# A nanobody against a nuclear transport factor 2 family protein

The nanobody covered a surface made of an exposed loop, a polar stretch of helix and a largely hydrophobic patch beside neighbouring strands. The target was a nuclear transport factor 2 family protein from Streptomycetaceae. All structures and binding effects described here were computed, not measured.

Target sequence: MPTEEHMRAAMQKYLDALNALDVVGALALFGQGSTVEDPVGSGVAPAIERLPEMFGQIPDGATFVLDTPIRTSHGNAAAMAFTTRVILDGEPIEVRAVDVMEFDDEGWITHMNAYTGPSDVIRGR

Starting nanobody: QVQLQESGGGLVQPGGSLRLSCAASGSVLSNYTNGWYRQPPGKQREWVATIDKRGRTNYADSVKGRFAISRDNAKNTVYLQMNDLKPEDTAVYYCNAWSFISFSWGQGTQVTVSS

The two are predicted to dock like this:
């Protein structure tokens, strides 16, 4: 069972990797054979394939900022809510998301779900 | 918002081939990462293949060497060439297109590989 401190640190490192466009640093948090569904509804895919695709979509200058403190649990999962701010084709856009990570006993991420729906894309901000 | 329509599914014998097409309208597919997923009878939808904006391809282990994803930007269409088909490849096949801010599925096309 990973500690709360470990899970909180891993979530923060993932957020930092997003802000740095550091896919290698992000993947280093994931265990072998780990999976993601990002966003939920897109289907489950291997993290090793999905994260590089996702990071490659992030516009230069995007910022990822926590909306609330990272939440741990009584189990092997943690969650964070954050807002992404980007400029796409000259338009300011905000995207709200919640990422939920599951961990194995060694502290590796085994699965990530990213919750963001169509109404979480906010234009003109 | 991109709209997607799959075609090319059908009934095929084991060892046969099919080429699925996913035609896009409302936006340019080359601005998206494109994927193929499939839903076998009674199972969850599973990832099959991806082609990113730069043309990099990746495949599920179960289809490597047998399936090939490609994109024709002039026709705004992504393809899945499926060779050496097996009964376990029977599924509804869905394409998707996604970017940082949007995500769309097609309606699906049935592939049946009968013994």

Residues were numbered sequentially along each chain, without an antibody numbering scheme. At the start, the binder's framework lay along the target's loop from Gly41 to Pro46, while CDR1 and CDR2 met the target's helical Glu49, Glu53 and Gln57. In CDR3, Trp98 rested on that helix and Phe100 reached the hydrophobic patch. Each candidate was compared with the parent, the best design up to that point.

## The CDR3 loop

The first candidate, I101L with F103L, ranked level with the parent, which was kept. The binder's Ile101 had touched the target's Leu88, Ile93 and Val121, whereas leucine reached only Ile93. Leu103 lay against the target's Gly41 and Ser42 as phenylalanine had. Both positions appeared to tolerate a modest change of hydrophobic shape.

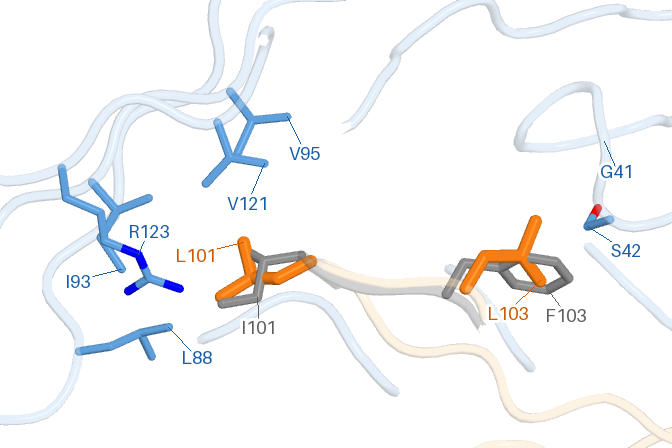
I101L and F103L near the target's Gly41, Ser42, Leu88, Ile93 and Val121, with old side chains gray, new ones orange and target residues blue. Only one of the repeated predictions is pictured each time, with dashes for its possible hydrogen bonds; some don't hold up in repeat predictions, and the text doesn't count them.

F100I with F103W underperformed in silico. Ile100 kept the target's Ile58, Pro59 and Phe64 but lost Gln57, Thr84 and Val86, suggesting that a short, branched side chain could not span the patch. Trp103 traded the target's Gly41 and Ser42 for Pro39, and the binder's Tyr37, Asn58 and Ile101 also lost packing. Either substitution could have been responsible.

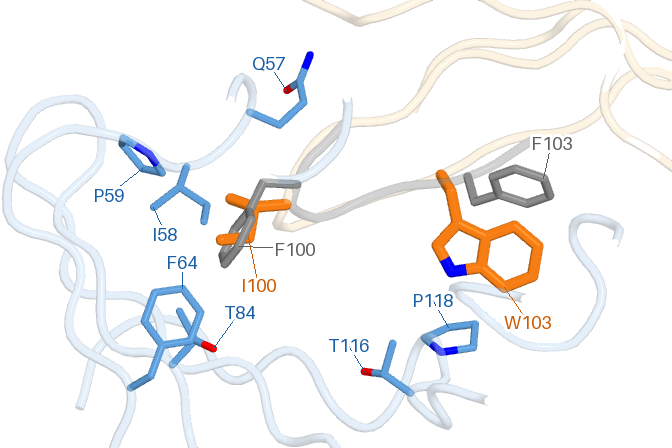
F100I and F103W with the target's Gln57, Ile58, Pro59, Phe64 and Thr84.

T50Y with F100T ranked far worse, and no reliable binding arrangement emerged. The binder's Thr50 had hydrogen-bonded to the target's Glu53, where tyrosine may have been too bulky. Threonine at 100 offered much less hydrophobic surface than phenylalanine. With no new contacts to inspect, both explanations remained tentative.

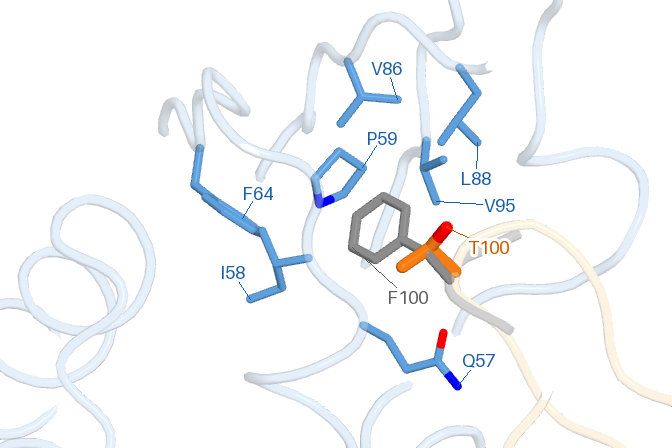
F100T, overlaid on the parent's pose, beside the target's Ile58, Pro59, Phe64 and Val86.

With S99G alone, the modelled interaction became much stronger, and this candidate became the parent. Serine and glycine both only grazed the target's Gln57, so contacts did not explain the gain. Glycine allows backbone angles that other residues disfavor, and may have let the flanking Trp98 and Phe100 of the binder settle more comfortably.

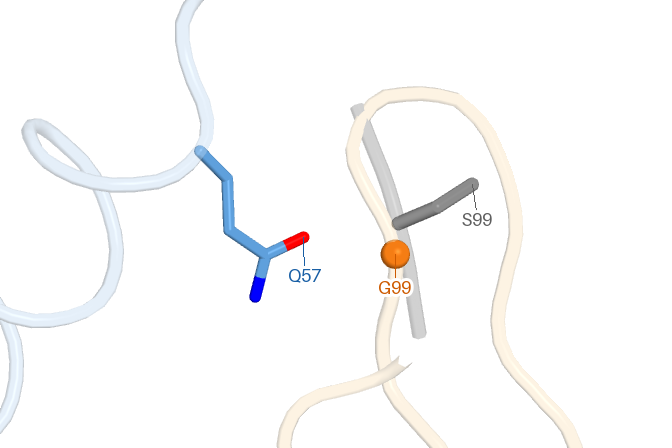
S99G beside the target's Gln57.

## The helix face and the adjoining loop

Y32K with T33V outperformed the parent in silico, and both were carried forward. Lys32 brushed the target's Gln57, where tyrosine had made no lasting contact. Val33 replaced threonine's hydrogen bond to Gln57 with packing against the target's Glu53 and Gln57, whose carbon stems can accommodate a small nonpolar neighbour.

Elsewhere, the binder's Tyr37 gained hydrogen bonds to the target's backbone at Gly43 and Val44, and its Lys53 gained one at Gly56, although Phe100 lost a backbone bond to Gln57. The benefit may have come from this wider adjustment and could not be assigned to either substitution.

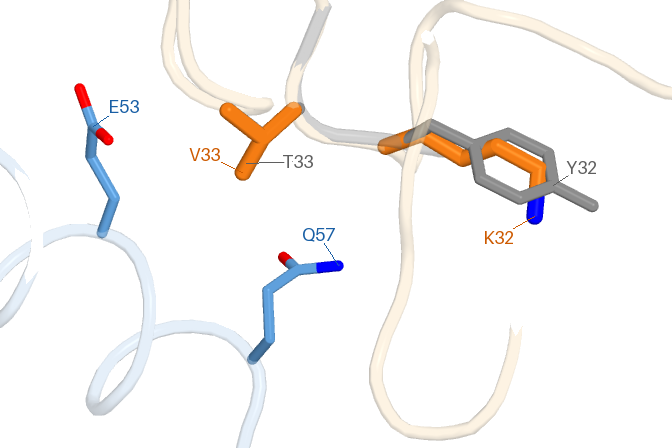
T33V and Y32K with the target's Glu53 and Gln57.

The modelled interaction weakened with I101D and F103I. Asp101 exchanged packing on the target's Val121 for a salt bridge to Arg123, and Ile103 kept the target's Pro39 and Ser42 but lost Gly41. The binder's Tyr37 lost its bonds to the target's loop backbone, while Phe100 gained the target's Val95 but left Ile58. An exposed salt bridge competes with water and perhaps could not repay those losses.

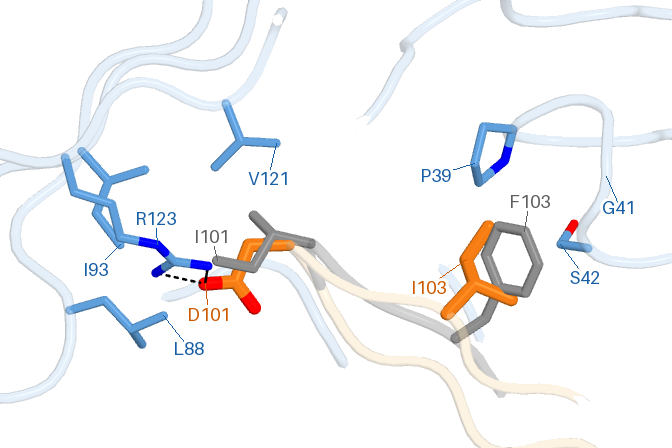
I101D and F103I among the target's Pro39, Gly41, Ser42, Val121 and Arg123.

K32Q with N58K also ranked worse. Gln32 lost lysine's slight contact with the target's Gln57. The binder's Asn58 had packed on the target's Glu49 and hydrogen-bonded to Glu53; lysine concentrated on Glu49, adding a salt bridge and a bond to its backbone. Meanwhile, the binder's Tyr37 and Lys53 lost their bonds to the target's Val44 and Gly56. Better charge pairing at one site seemed to come at the expense of the surrounding fit.

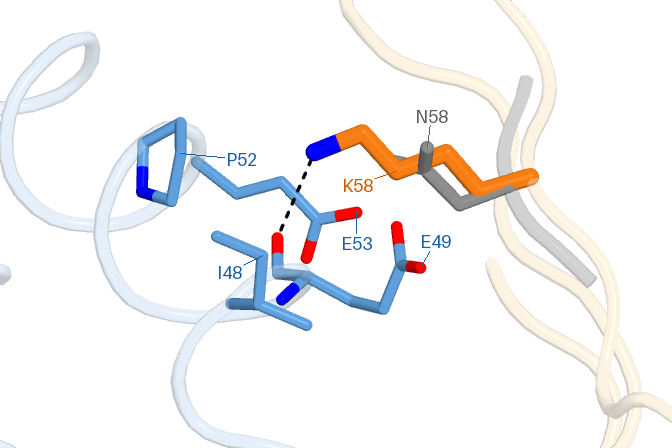
N58K near the target's Glu49, Pro52 and Glu53.

N96S on its own underperformed in silico. The binder's Asn96, at the base of CDR3, had hydrogen-bonded to the backbone of the target's Ser42, and serine was probably too short to reach. The binder's Tyr37, Asn58 and Phe103 also lost contacts with the target's Val44, Glu53 and Pro39, respectively, although Lys53 gained Gln57. The asparagine thus appeared to steady more than its immediate neighbourhood.

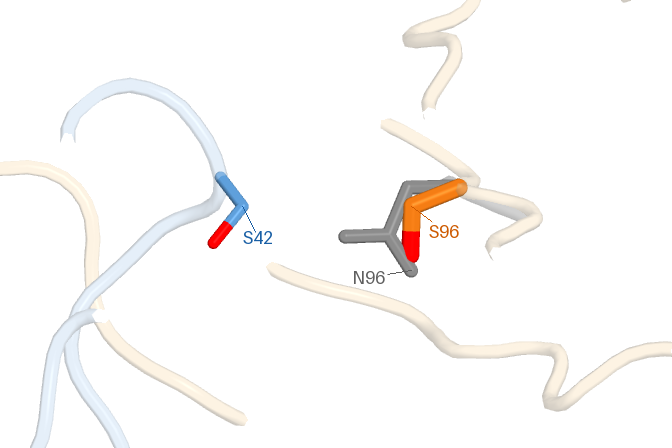
N96S beside the target's Ser42.

Combining V33T with K53R weakened the modelled interaction. Thr33 hydrogen-bonded to the target's Glu53 and Gln57, and the binder's Arg53 kept the bond to Gly56 while adding a salt bridge to Glu53. However, the binder's Asp52 now sat close to that same glutamate, bringing negative charges together. The binder's Thr50 lost its bond to Glu53, and Tyr37 lost its bonds to the loop backbone. Repulsion and these losses plausibly outweighed the new polar contacts.

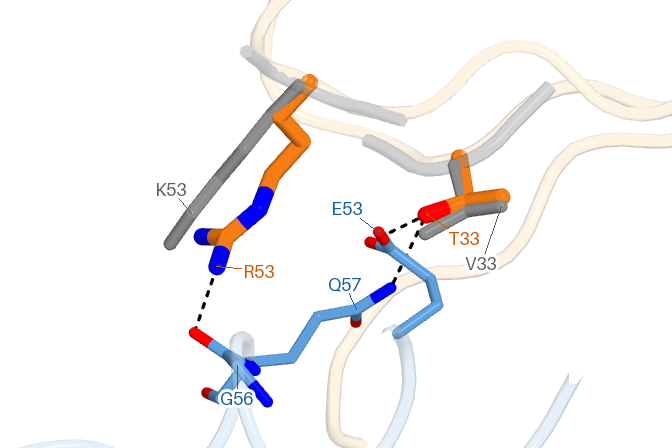
V33T and K53R with the target's Glu53, Gly56 and Gln57.

N31D with N34S ranked better and supplied the next parent. Asn31 had only skimmed the target's Gln57, whereas Asp31 formed a backbone hydrogen bond with it. Position 34 had no persistent target contact before or after. A small shift in CDR1 may have helped, but the contribution of each substitution was unresolved.

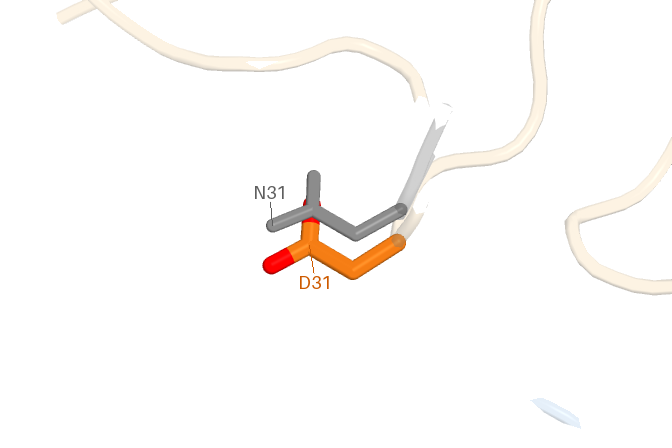
N31D, with no target residue close enough to be drawn.

## The hydrophobic patch and its surroundings

N96S with F100W ranked far below the parent. Ser96 again failed to reach the target's Ser42. Trp100 kept phenylalanine's contacts with the target's Ile58, Pro59, Thr84 and Val86 and added Gln57, Ile93 and Val95, but the binder's Asp31, Tyr37 and Asn58 lost hydrogen bonds. N96S alone had cost less on an earlier parent, hinting that the larger ring disturbed the fit despite touching more surface.

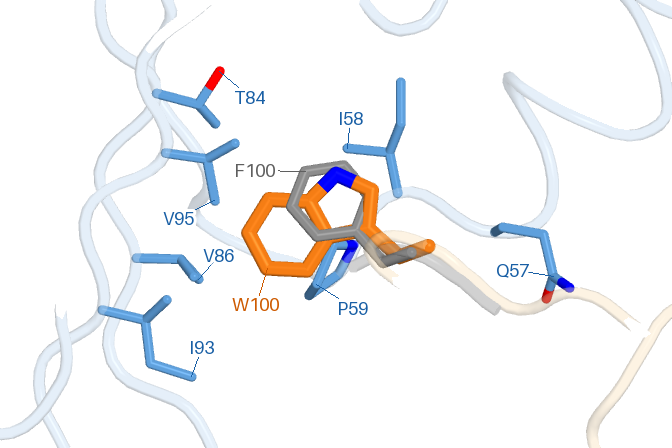
F100W among the target's Gln57, Ile58, Pro59, Thr84, Val86, Ile93 and Val95.

Y59I with F100Y left the modelled interaction essentially unchanged, and neither was adopted. The binder's Tyr59 had been at the fringe of the target's Glu49, and isoleucine made no lasting contact. Tyr100 packed on the same target residues as phenylalanine, suggesting that the six-membered ring did the work and that a hydroxyl could be accommodated.

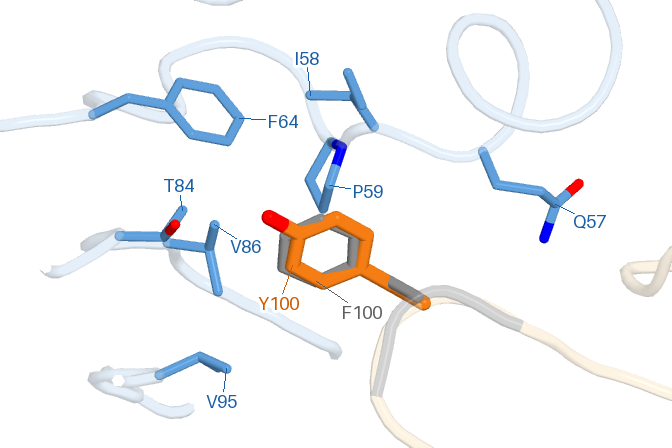
F100Y with the target's Ile58, Pro59, Thr84 and Val86.

F100D with F103L ranked far worse and could not be placed dependably on the target. The parent's Phe103 had covered the target's Pro39, Gly41 and Ser42, but leucine had been tolerated there in an earlier pair. Asp100 was therefore the likelier cause, since a carboxylate is costly to strip of water against a hydrophobic patch.

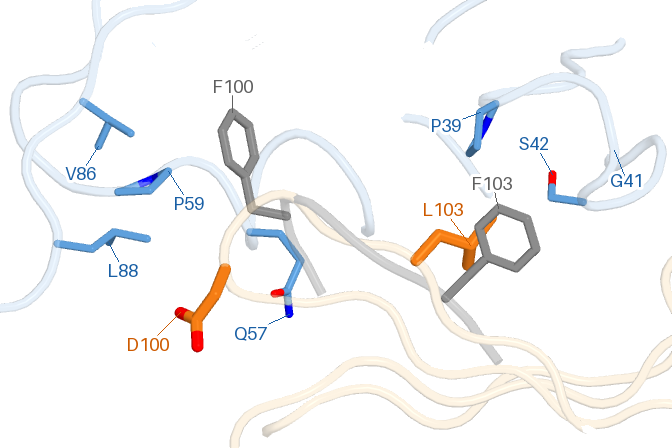
F100D and F103L near the target's Pro39, Gly41, Ser42, Pro59 and Val86.

T50I with F100S underperformed by a wide margin in silico, and the nanobody took up a different pose. Ile50, lacking the hydroxyl that could bond to the target's Glu53, packed instead on the target's Val23 and Pro52. Ser100 left the patch and merely grazed the target's Gly56. Removing a polar anchor and a hydrophobic one together apparently left too little to hold the original orientation.

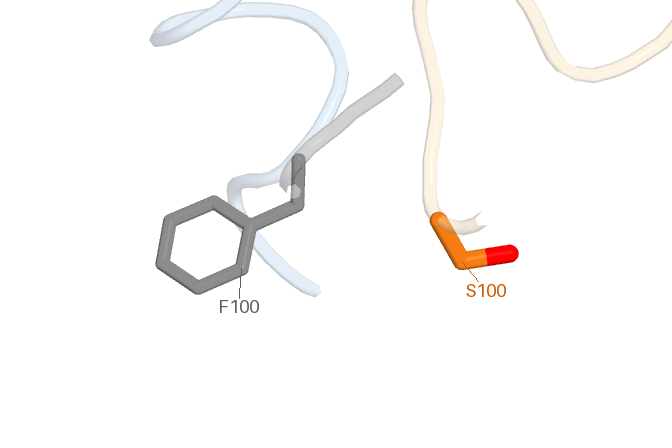
F100S, with the parent overlaid on the candidate's pose and no target residue close enough to be drawn.

G99V with F100S ranked far worse, with no trustworthy model of the complex. Gly99 had scarcely met the target, but valine would restrict the CDR3 backbone, and serine could not cover the patch as the ring had. The two effects could not be separated.

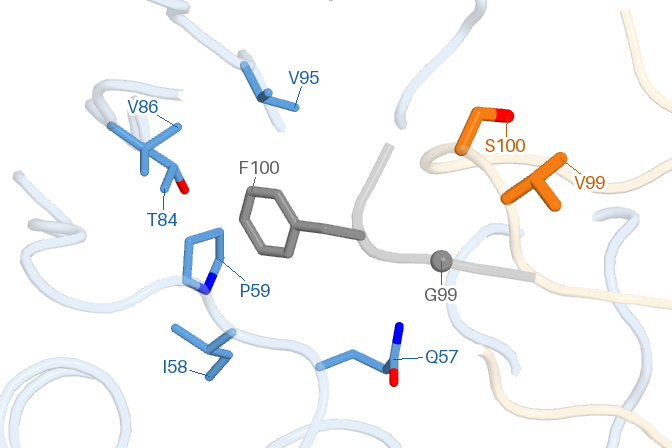
F100S and G99V, overlaid on the parent's pose, near the target's Gln57, Ile58, Pro59 and Val86.

For K53L with F100G, the ranking was again much worse and the placement uncertain. Leucine lacked the amino group with which the binder's Lys53 could bond to the backbone of the target's Gly56. Glycine at 100 left no side chain for the patch, which was probably the greater loss.

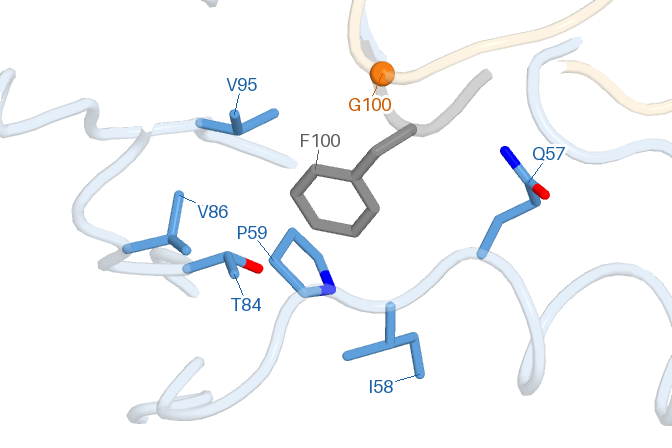
F100G, overlaid on the parent's pose, with the target's Ile58, Pro59, Thr84 and Val86.

D31I with K53R gave a weaker modelled interaction. Neither new residue held on to the target, so the binder's hydrogen bonds from position 31 to Gln57 and from position 53 to Gly56 disappeared. Around the target's Gln57, the binder's Lys32 gained packing and Phe100 a backbone bond, while Val33 lost contact. That rearrangement apparently did not compensate.

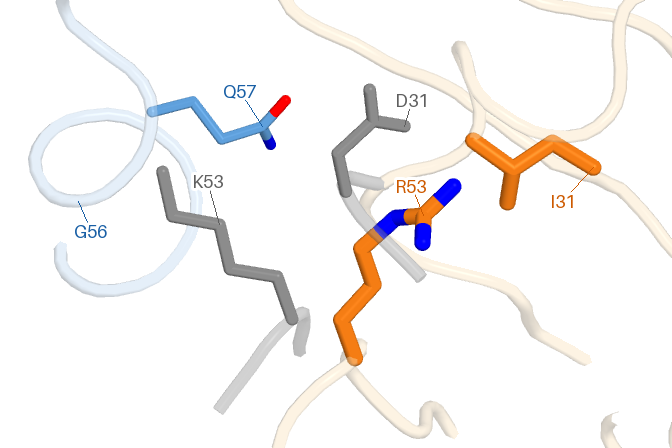
K53R and D31I near the target's Gly56 and Gln57.

F100K alone ranked far worse and yielded no dependable binding geometry. Lysine has a long carbon stem, but its flexibility and charged tip presumably suited the target's Ile58, Pro59, Thr84 and Val86 poorly. Here the loss could be attributed to position 100 itself.

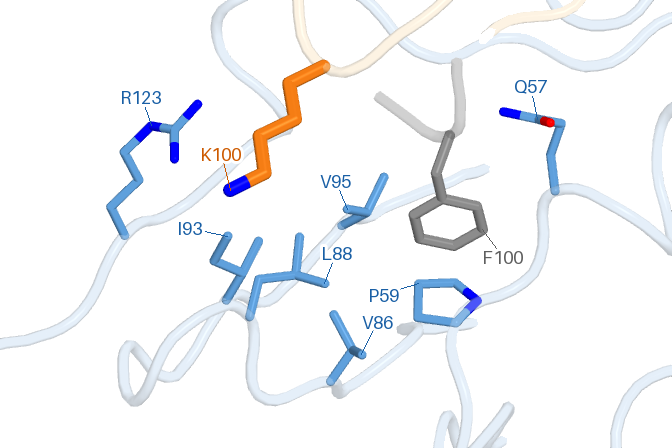
F100K, overlaid on the parent's pose, among the target's Pro59, Val86, Leu88, Ile93 and Val95.

## What the target wants from a binder

The best design carried N31D, Y32K, T33V, N34S and S99G. It ranked far better than the starting nanobody, and its interface was predicted with confidence.

Final nanobody: QVQLQESGGGLVQPGGSLRLSCAASGSVLSDKVSGWYRQPPGKQREWVATIDKRGRTNYADSVKGRFAISRDNAKNTVYLQMNDLKPEDTAVYYCNAWGFISFSWGQGTQVTVSS

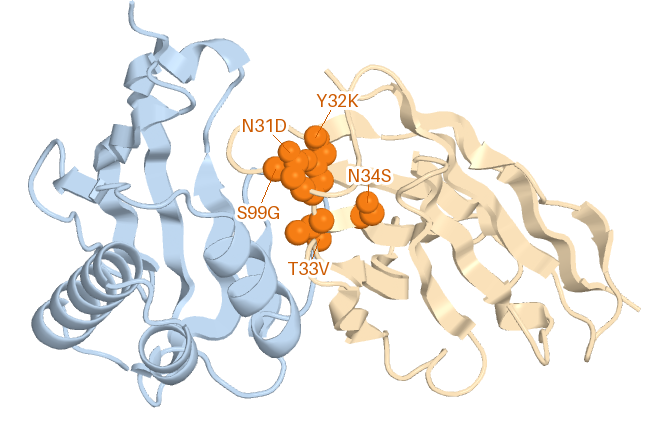
The whole final complex, with the target pale blue, the binder pale orange and side chains that differ from the start as orange spheres.

The predictions favored phenylalanine or tyrosine at binder position 100, against the target's Ile58, Pro59, Thr84 and Val86, with glycine just before it. The binder's Trp98 and Trp47 supplied further packing, though neither was varied. Hydrophobic residues suited positions 101 and 103.

Along the target's helix, the favored binder combined Val33 packing on Glu53 and Gln57, Thr50 and Asn58 bonding to Glu53, Lys53 reaching the Gly56 backbone, and Asp31 meeting Gln57. Most of these preferences came from paired substitutions. Along the target's loop from Gly41 to Val44, the predictions favored polar groups able to reach the backbone, supplied by the binder's Tyr37, Asn96 and Trp105.

They argued against small or charged residues at binder position 100, shortening Asn96, crowding Asp52 against the target's Glu53, and gaining salt bridges or extra bulk at the cost of existing hydrogen bonds.